The target is inosine-5'-monophosphate dehydrogenase.

Target sequence: MTVAAILSGKGHDIITARSDALLSEICETLAKHKIGAVVVSDKEGAVDGIVSERDIVRVVGTQGVSALKTPVSSVMTKNVVTCSEENNINEVMARMTQGRFRHMPVVKDGKLTGVISIGDVVKFKIAQVELEAEQMRSYITMA

Starting binder: RPLYERVMGASPRGRLLYRALAEYARRRGMQDPSRMSAEDFINALVRMPLEDEFYISIFIQFLAEYAR

Predicted complex (target, then binder):
Amino acid sequence: MTVAAILSGKGHDIITARSDALLSEICETLAKHKIGAVVVSDKEGAVDGIVSERDIVRVVGTQGVSALKTPVSSVMTKNVVTCSEENNINEVMARMTQGRFRHMPVVKDGKLTGVISIGDVVKFKIAQVELEAEQMRSYITMA
Amino acid sequence: RPLYERVMGASPRGRLLYRALAEYARRRGMQDPSRMSAEDFINALVRMPLEDEFYISIFIQFLAEYAR
């Protein structure tokens, strides 16, 4: 099971924001598209940074509501860990767990092609485990 | 200005988001959220353990409405 399978199921729509977008605009984008994180990209395909709902909660908690009027570039994660469509879901889950992050941009040939979340990975992993368990029950029942 | 007065002037969506967040906060022990300024309410919320994905999403939507 690869990252490509997750993207196929959820779609390849890419939602980005420019580095000078205000955090208030990021909140609107997150709410509009019902997503947990936005990739910051000033040039098509670039991954300049990422900002999540949890990041905004944290920043507002430390800076107050005035943070909403600051550019996303001032608060985004710049050392973005990315993956490819060929990556195995177990690898991605391990990297998210070890790095304690919940979203990974997906890149192909150096260009952004999608975003996956820990929720996406867990959902697909649970479906895989349930399928394997059902196959084992069927095998045992036949024996 | 009290958060209640700001919310009453907001969109129907903004009022719904406020009610959800205020109920959550009240269950967590926040006293009289309707008497707080919007800034004080937001600041108090972020100091609470806001770990539930559902309420994080509602909070982000509320911030989007607040900033308009």
């Amino acid at each position: 099971m690869t990252v490509a399978a997750i993207l196929s199921g959820k779609g390849h729509d890419i939602i980005t924001a420019r580095s000078d977008a205000l955090l208030s605009e990021i909140c609107e984008t997150l709410a509009k598209h019902k997503i947990g994180a936005v990739v910051v990209s000033d040039k098509e395909g670039a991954v300049d940074g990422i900002v999540s709902e949890r990041d905004i909660v944290r920043v507002v908690g430390t800076q107050g509501v005035s943070a909403l009027k600051t550019p996303v570039s001032s608060v985004m994660t710049k050392n973005v860990v990315t993956c490819s469509e060929e990556n195995n879901i177990n690898e991605v889950m391990a990297r998210m767990t070890q790095g304690r992050f919940r979203h990974m941009p997906v890149v192909k040939d150096g260009k952004l092609t999608g975003v996956i979340s820990i929720g996406d990975v867990v959902k697909f992993k649970i479906a895989q485990v349930e399928l394997e368990a059902e196959q084992m029950r069927s095998y045992i029942t036949m024996a | 200005r009290p958060l209640y007065e700001r919310v009453m002037g907001a969109s129907p969506r903004g009022r719904l988001l406020y009610r959800a967040l205020a109920e959550y906060a009240r269950r967590r022990g926040m006293q009289d959220p309707s008497r707080m300024s919007a800034e004080d309410f937001i600041n108090a919320l972020v100091r609470m353990p806001l770990e539930d994905e559902f309420y994080i999403s509602i909070f982000i939507q509320f911030l989007a409405e607040y900033a308009r």

All structures and rankings here are predictions, and none has been checked by experiment.

Q: The binder's L50 (helix 3) and F59 (helix 4) both rest against target V57. What does L50F+F59M do?

A: The design ranks lower than the starting binder, which remains the baseline. Both new side chains still meet V57, while binder A64 loses target E28. The new shapes may fit less well, but neither mutation is tested alone.

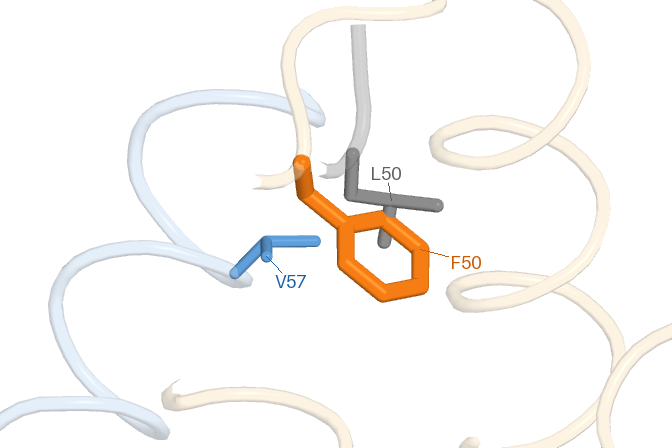
L50F beside target V57, with the old side chain gray, the new one orange and the target blue. Only one of the repeated predictions is pictured each time, with dashes for its possible hydrogen bonds; the text counts only contacts that most of the models share.

Q: Binder Q61, in helix 4, touches target A31. How does Q61E fare?

A: It scores above the baseline and is carried forward. E61 keeps the A31 contact, and binder S57 gains a hydrogen bond to target E53, so the benefit may be indirect.

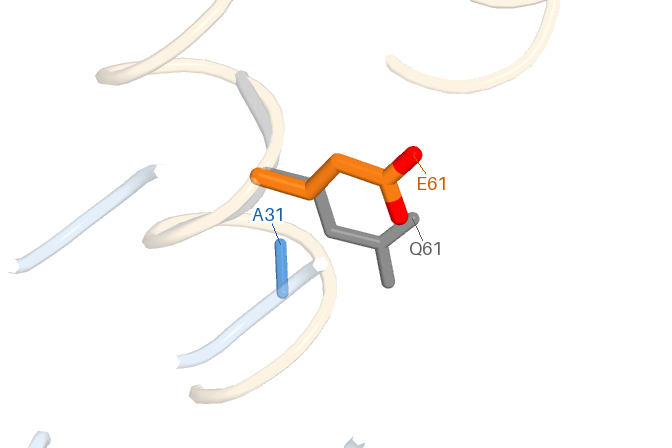
Q61E beside target A31.

Q: Neither R47 nor P49, in binder helix 3, has a steady target contact. What about R47Q+P49V?

A: This design ranks higher and becomes the baseline. Q47 makes no lasting contact, but V49 reaches target V57. Binder V46 also gains V57, and L50 adds target R54 and R58. Binder E39 and I42 leave target V65, and V46 leaves target V60. Replacing proline plausibly lets the helix settle around V57, though the credit cannot be split between the mutations.

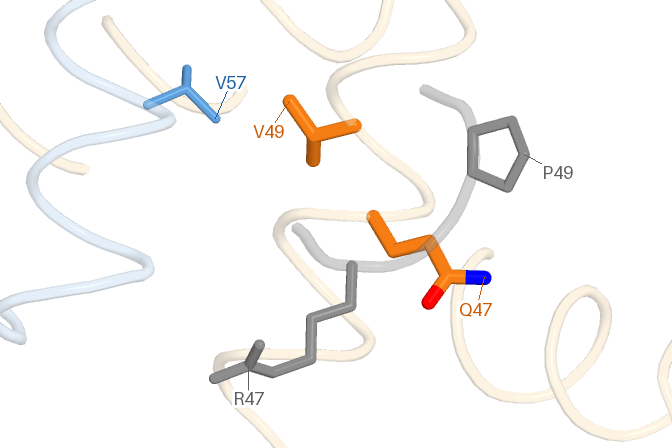
R47Q+P49V near target V57, with the old binder laid onto the new pose.

Q: Binder I56, in helix 4, lies against target E53 and R54. What does I56R change?

A: It ranks about level with the baseline and is not kept. R56 retains both contacts and forms a salt bridge with target E53, but repulsion from the nearby positive R54 may cancel that gain.

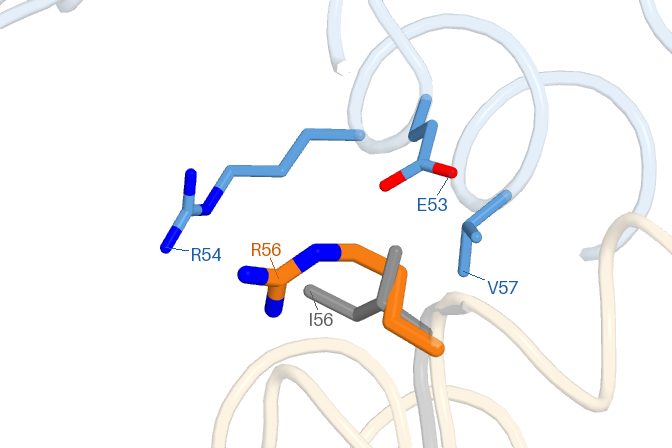
I56R with target E53, R54 and V57.

Q: In binder helix 4, I60 nestles among target C27, L30, E53 and I56, while L63 meets target C27 and L68. How does I60T+L63K do?

A: It ranks far worse, and the binder can no longer be placed reliably. A small polar threonine and a charged lysine probably suit this largely hydrophobic patch poorly, though either could be responsible.

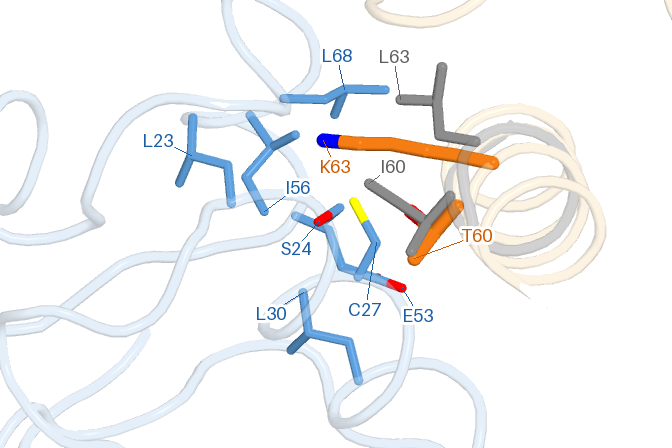
I60T+L63K laid onto the earlier pose, among target residues including C27, L30, I56 and L68.

Q: Binder L50 touches target R54, V57 and R58, and binder I56 touches target E53 and R54. What follows from L50E+I56R?

A: The design scores far below the baseline, with no trustworthy placement on the target. Since I56R alone changes little, the cause appears to be L50E or the combined exchange of two hydrophobic side chains for charged ones.

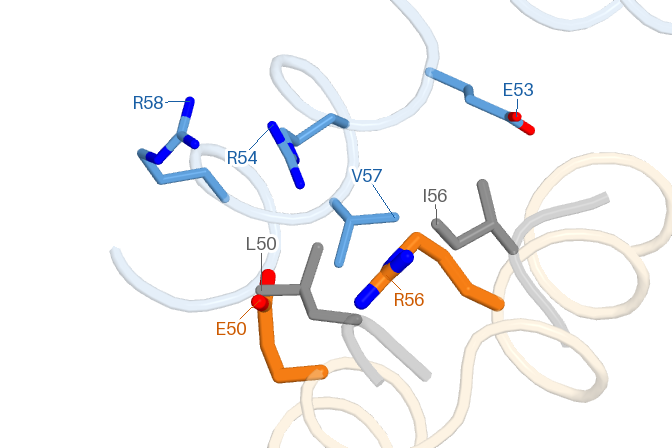
L50E+I56R with target E53, R54, V57 and R58.

Q: Binder V46, in helix 3, sits against target V57 and G61. Where does V46L rank?

A: Lower than the baseline. L46 keeps those contacts and adds target V60, but binder F59 loses V60, and L50 loses target R54 and R58. The longer side chain may disturb its neighbours' packing.

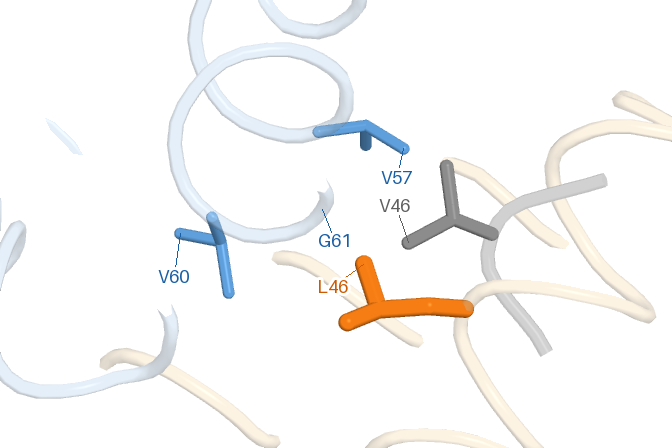
V46L with target V57, V60 and G61.

Q: G14, in binder helix 2, makes no consistent contact with the target. What is the effect of G14A?

A: The ranking is essentially unchanged, and the baseline stands. A14 also stays off the target. Alanine generally favors helices more than glycine does, but no benefit shows here.

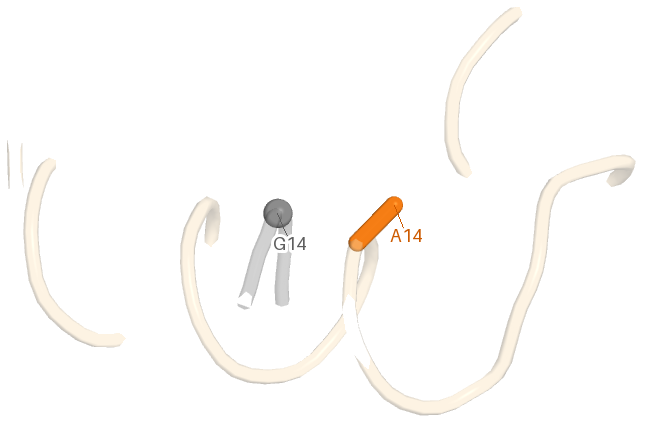
G14A, with the old binder laid onto the new pose and no target residue close enough to draw.

Q: Binder V49 leans on target V57. What happens with V49F?

A: It ranks far lower. F49 only grazes target R54 and V57, and binder L50, F59 and L63 lose target R54, V60 and C27, respectively. The ring is probably too bulky to sit where valine does.

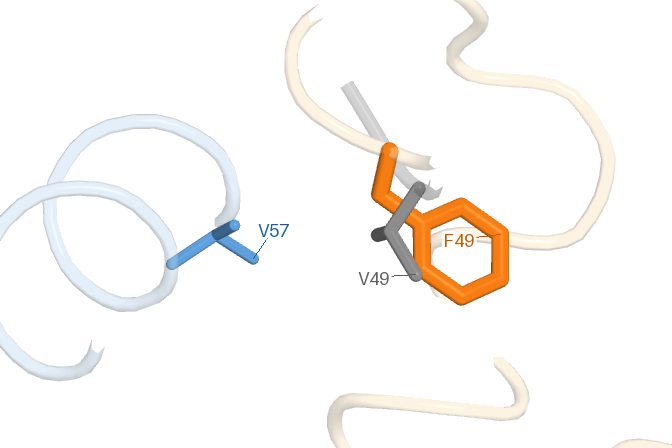
V49F beside target V57.

Q: Back at binder V46, next to target V57 and G61, how does V46I compare?

A: It scores below the baseline. I46 keeps G61 but trades V57 for target V60. As with leucine, binder F59 loses V60 and L50 loses target R54, suggesting little room for a larger residue.

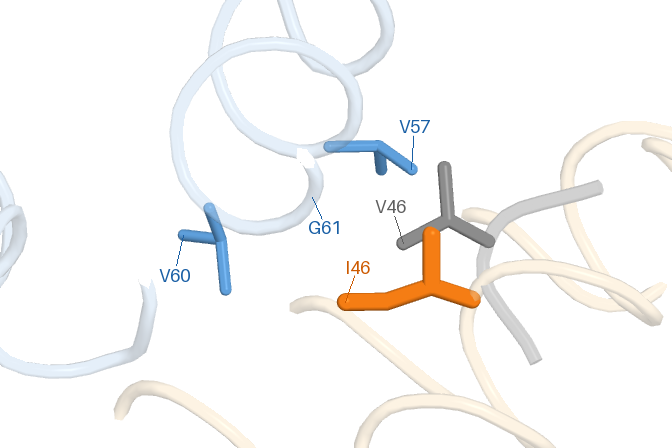
V46I with target V57, V60 and G61.

Q: Binder A10, in helix 1, has no steady target partner, whereas L50 meets target R54, V57 and R58. What does A10S+L50E do?

A: It ranks about the same and is not adopted. S10 stays off the target, and E50 touches only V57, forming no salt bridge with either arginine. Unless A10S compensates, L50E is tolerated, which points to the combination as the problem in L50E+I56R.

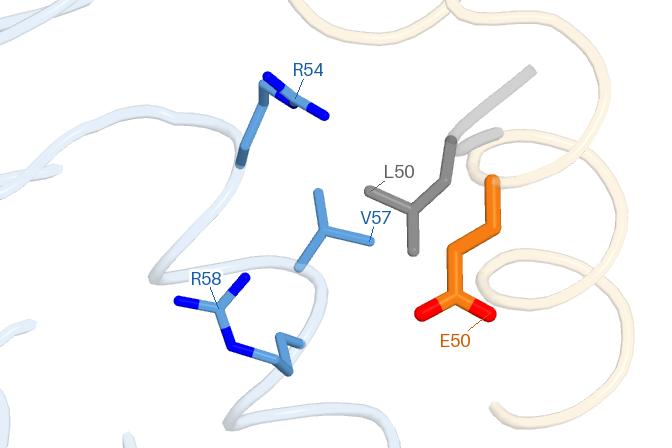
L50E with target R54, V57 and R58.

Q: Binder I56 contacts target E53 and R54, and binder L63 contacts target C27 and L68. How does I56E+L63V fare?

A: The design ranks far worse, and its position on the target becomes uncertain. Glutamate may be repelled by target E53, and valine may be too short to replace leucine. Their effects cannot be separated.

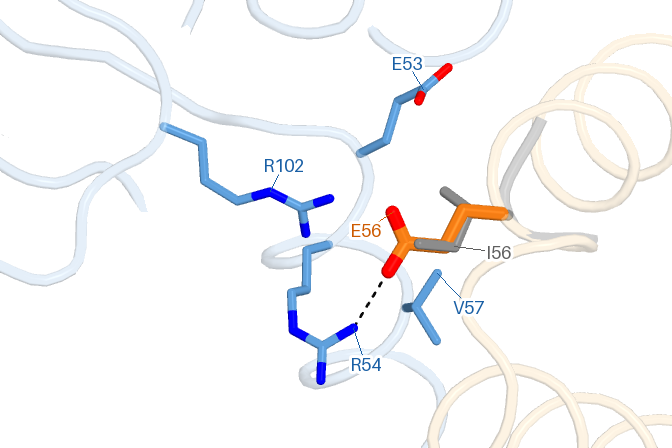
I56E with target E53, R54, V57 and R102.

Q: Binder A22 (helix 2) and A38 (helix 3) lack steady target contacts. What comes of A22Q+A38L?

A: It scores on a par with the baseline, which stays. Neither new side chain engages the target, which probably explains the lack of effect.

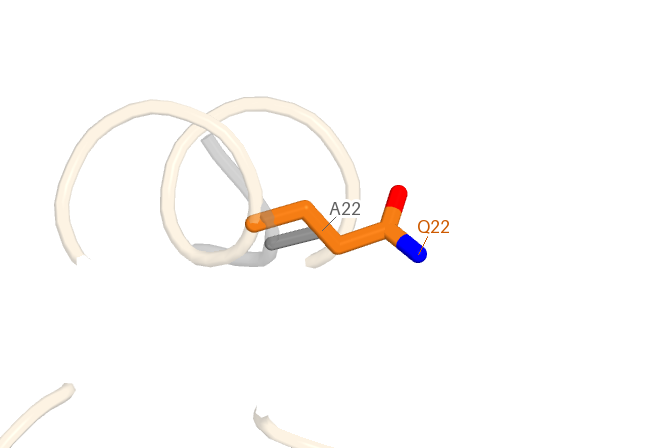
A22Q, with no target residue near enough to draw.

Q: Binder L50 lies against target R54, V57 and R58, and F59 against target V57 and V60. Where does L50R+F59Y land?

A: It scores far below the baseline. Both new residues touch only V57. Arginine brings positive charge toward the target's arginines, and tyrosine adds a hydroxyl at a hydrophobic patch; either or both could account for the drop.

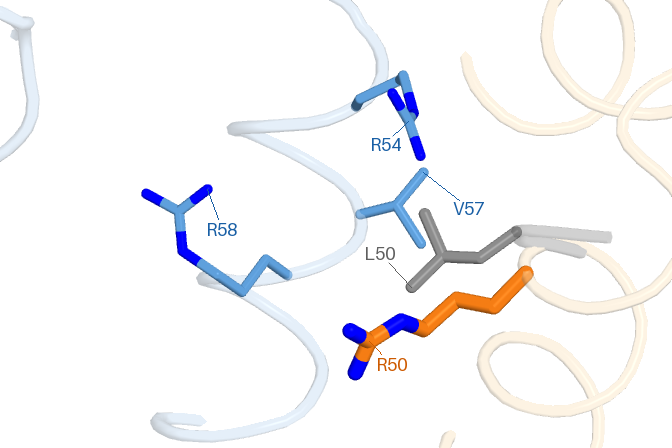
L50R with target R54, V57 and R58.

Q: R68, in the binder's terminal loop, forms a salt bridge with target E28. What about R68Y?

A: This one ranks worse. Y68 hardly reaches E28, and the loss of the charge pair is the likely reason.

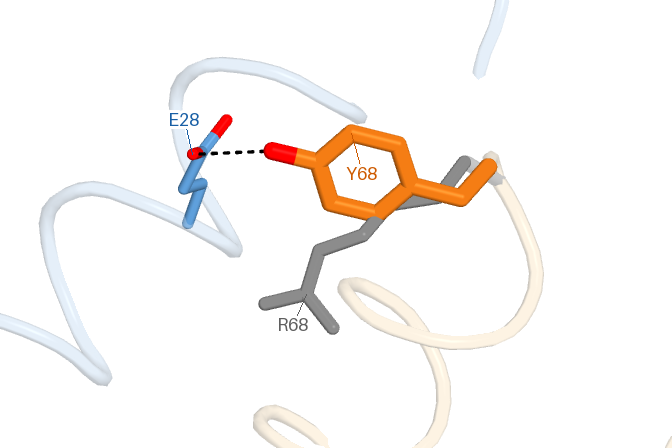
R68Y beside target E28.

Q: Binder V46 meets target V57 and G61, while F59 meets target V57 and V60. How does V46F+F59I compare?

A: It ranks far lower. F46 lies on target V57 and R58, I59 keeps only V57, and binder V49 and L50 both lose V57. The large ring may displace helix 3, in keeping with the other mutations at 46, but F59I may also contribute.

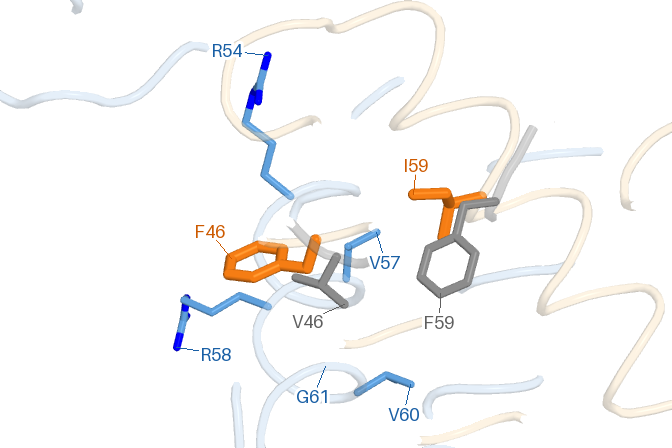
V46F+F59I with target R54, V57, R58, V60 and G61.

The best design overall is R47Q+P49V+Q61E, which scores far above the starting binder and has a confidently predicted interface.

Final binder: RPLYERVMGASPRGRLLYRALAEYARRRGMQDPSRMSAEDFINALVQMVLEDEFYISIFIEFLAEYAR

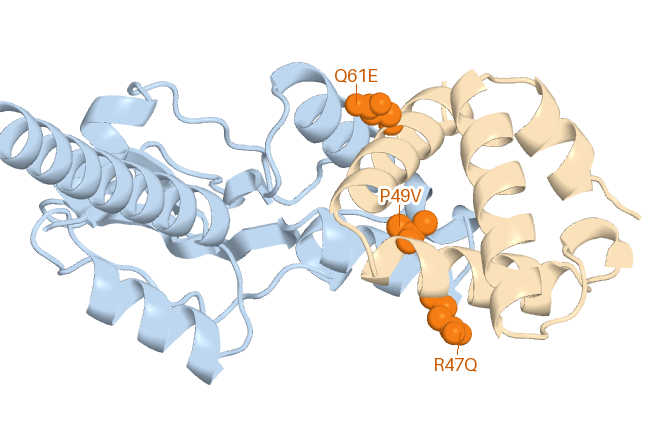
The final complex, with the target pale blue, the binder pale orange and the side chains of R47Q+P49V+Q61E as orange spheres.

The predictions favor a mostly hydrophobic face on binder helices 3 and 4. In helix 3, they prefer compact valines at 46 and 49 against target V57; every design that enlarges either valine ranks lower. Leucine at 50 spans target R54, V57 and R58. Glutamate seems tolerable there, while arginine and phenylalanine appear only in lower-ranking pairs.

In helix 4, the favored set is F59 on target V57 and V60, with I60 and L63 on the patch around target C27, although the evidence comes from paired mutations. Binder A64 and Y66 extend this face but are untested. Binder position 56 accepts isoleucine or, with L50 intact, arginine.

Among charged residues, the predictions favor glutamate at binder position 61 and arginine at 68, the latter paired with target E28. Binder E53 also forms a modelled salt bridge with target R102. They argue against adding bulk at 46 or 49, charging 50 and 56 together, or replacing the hydrophobic pair at 60 and 63 with polar residues.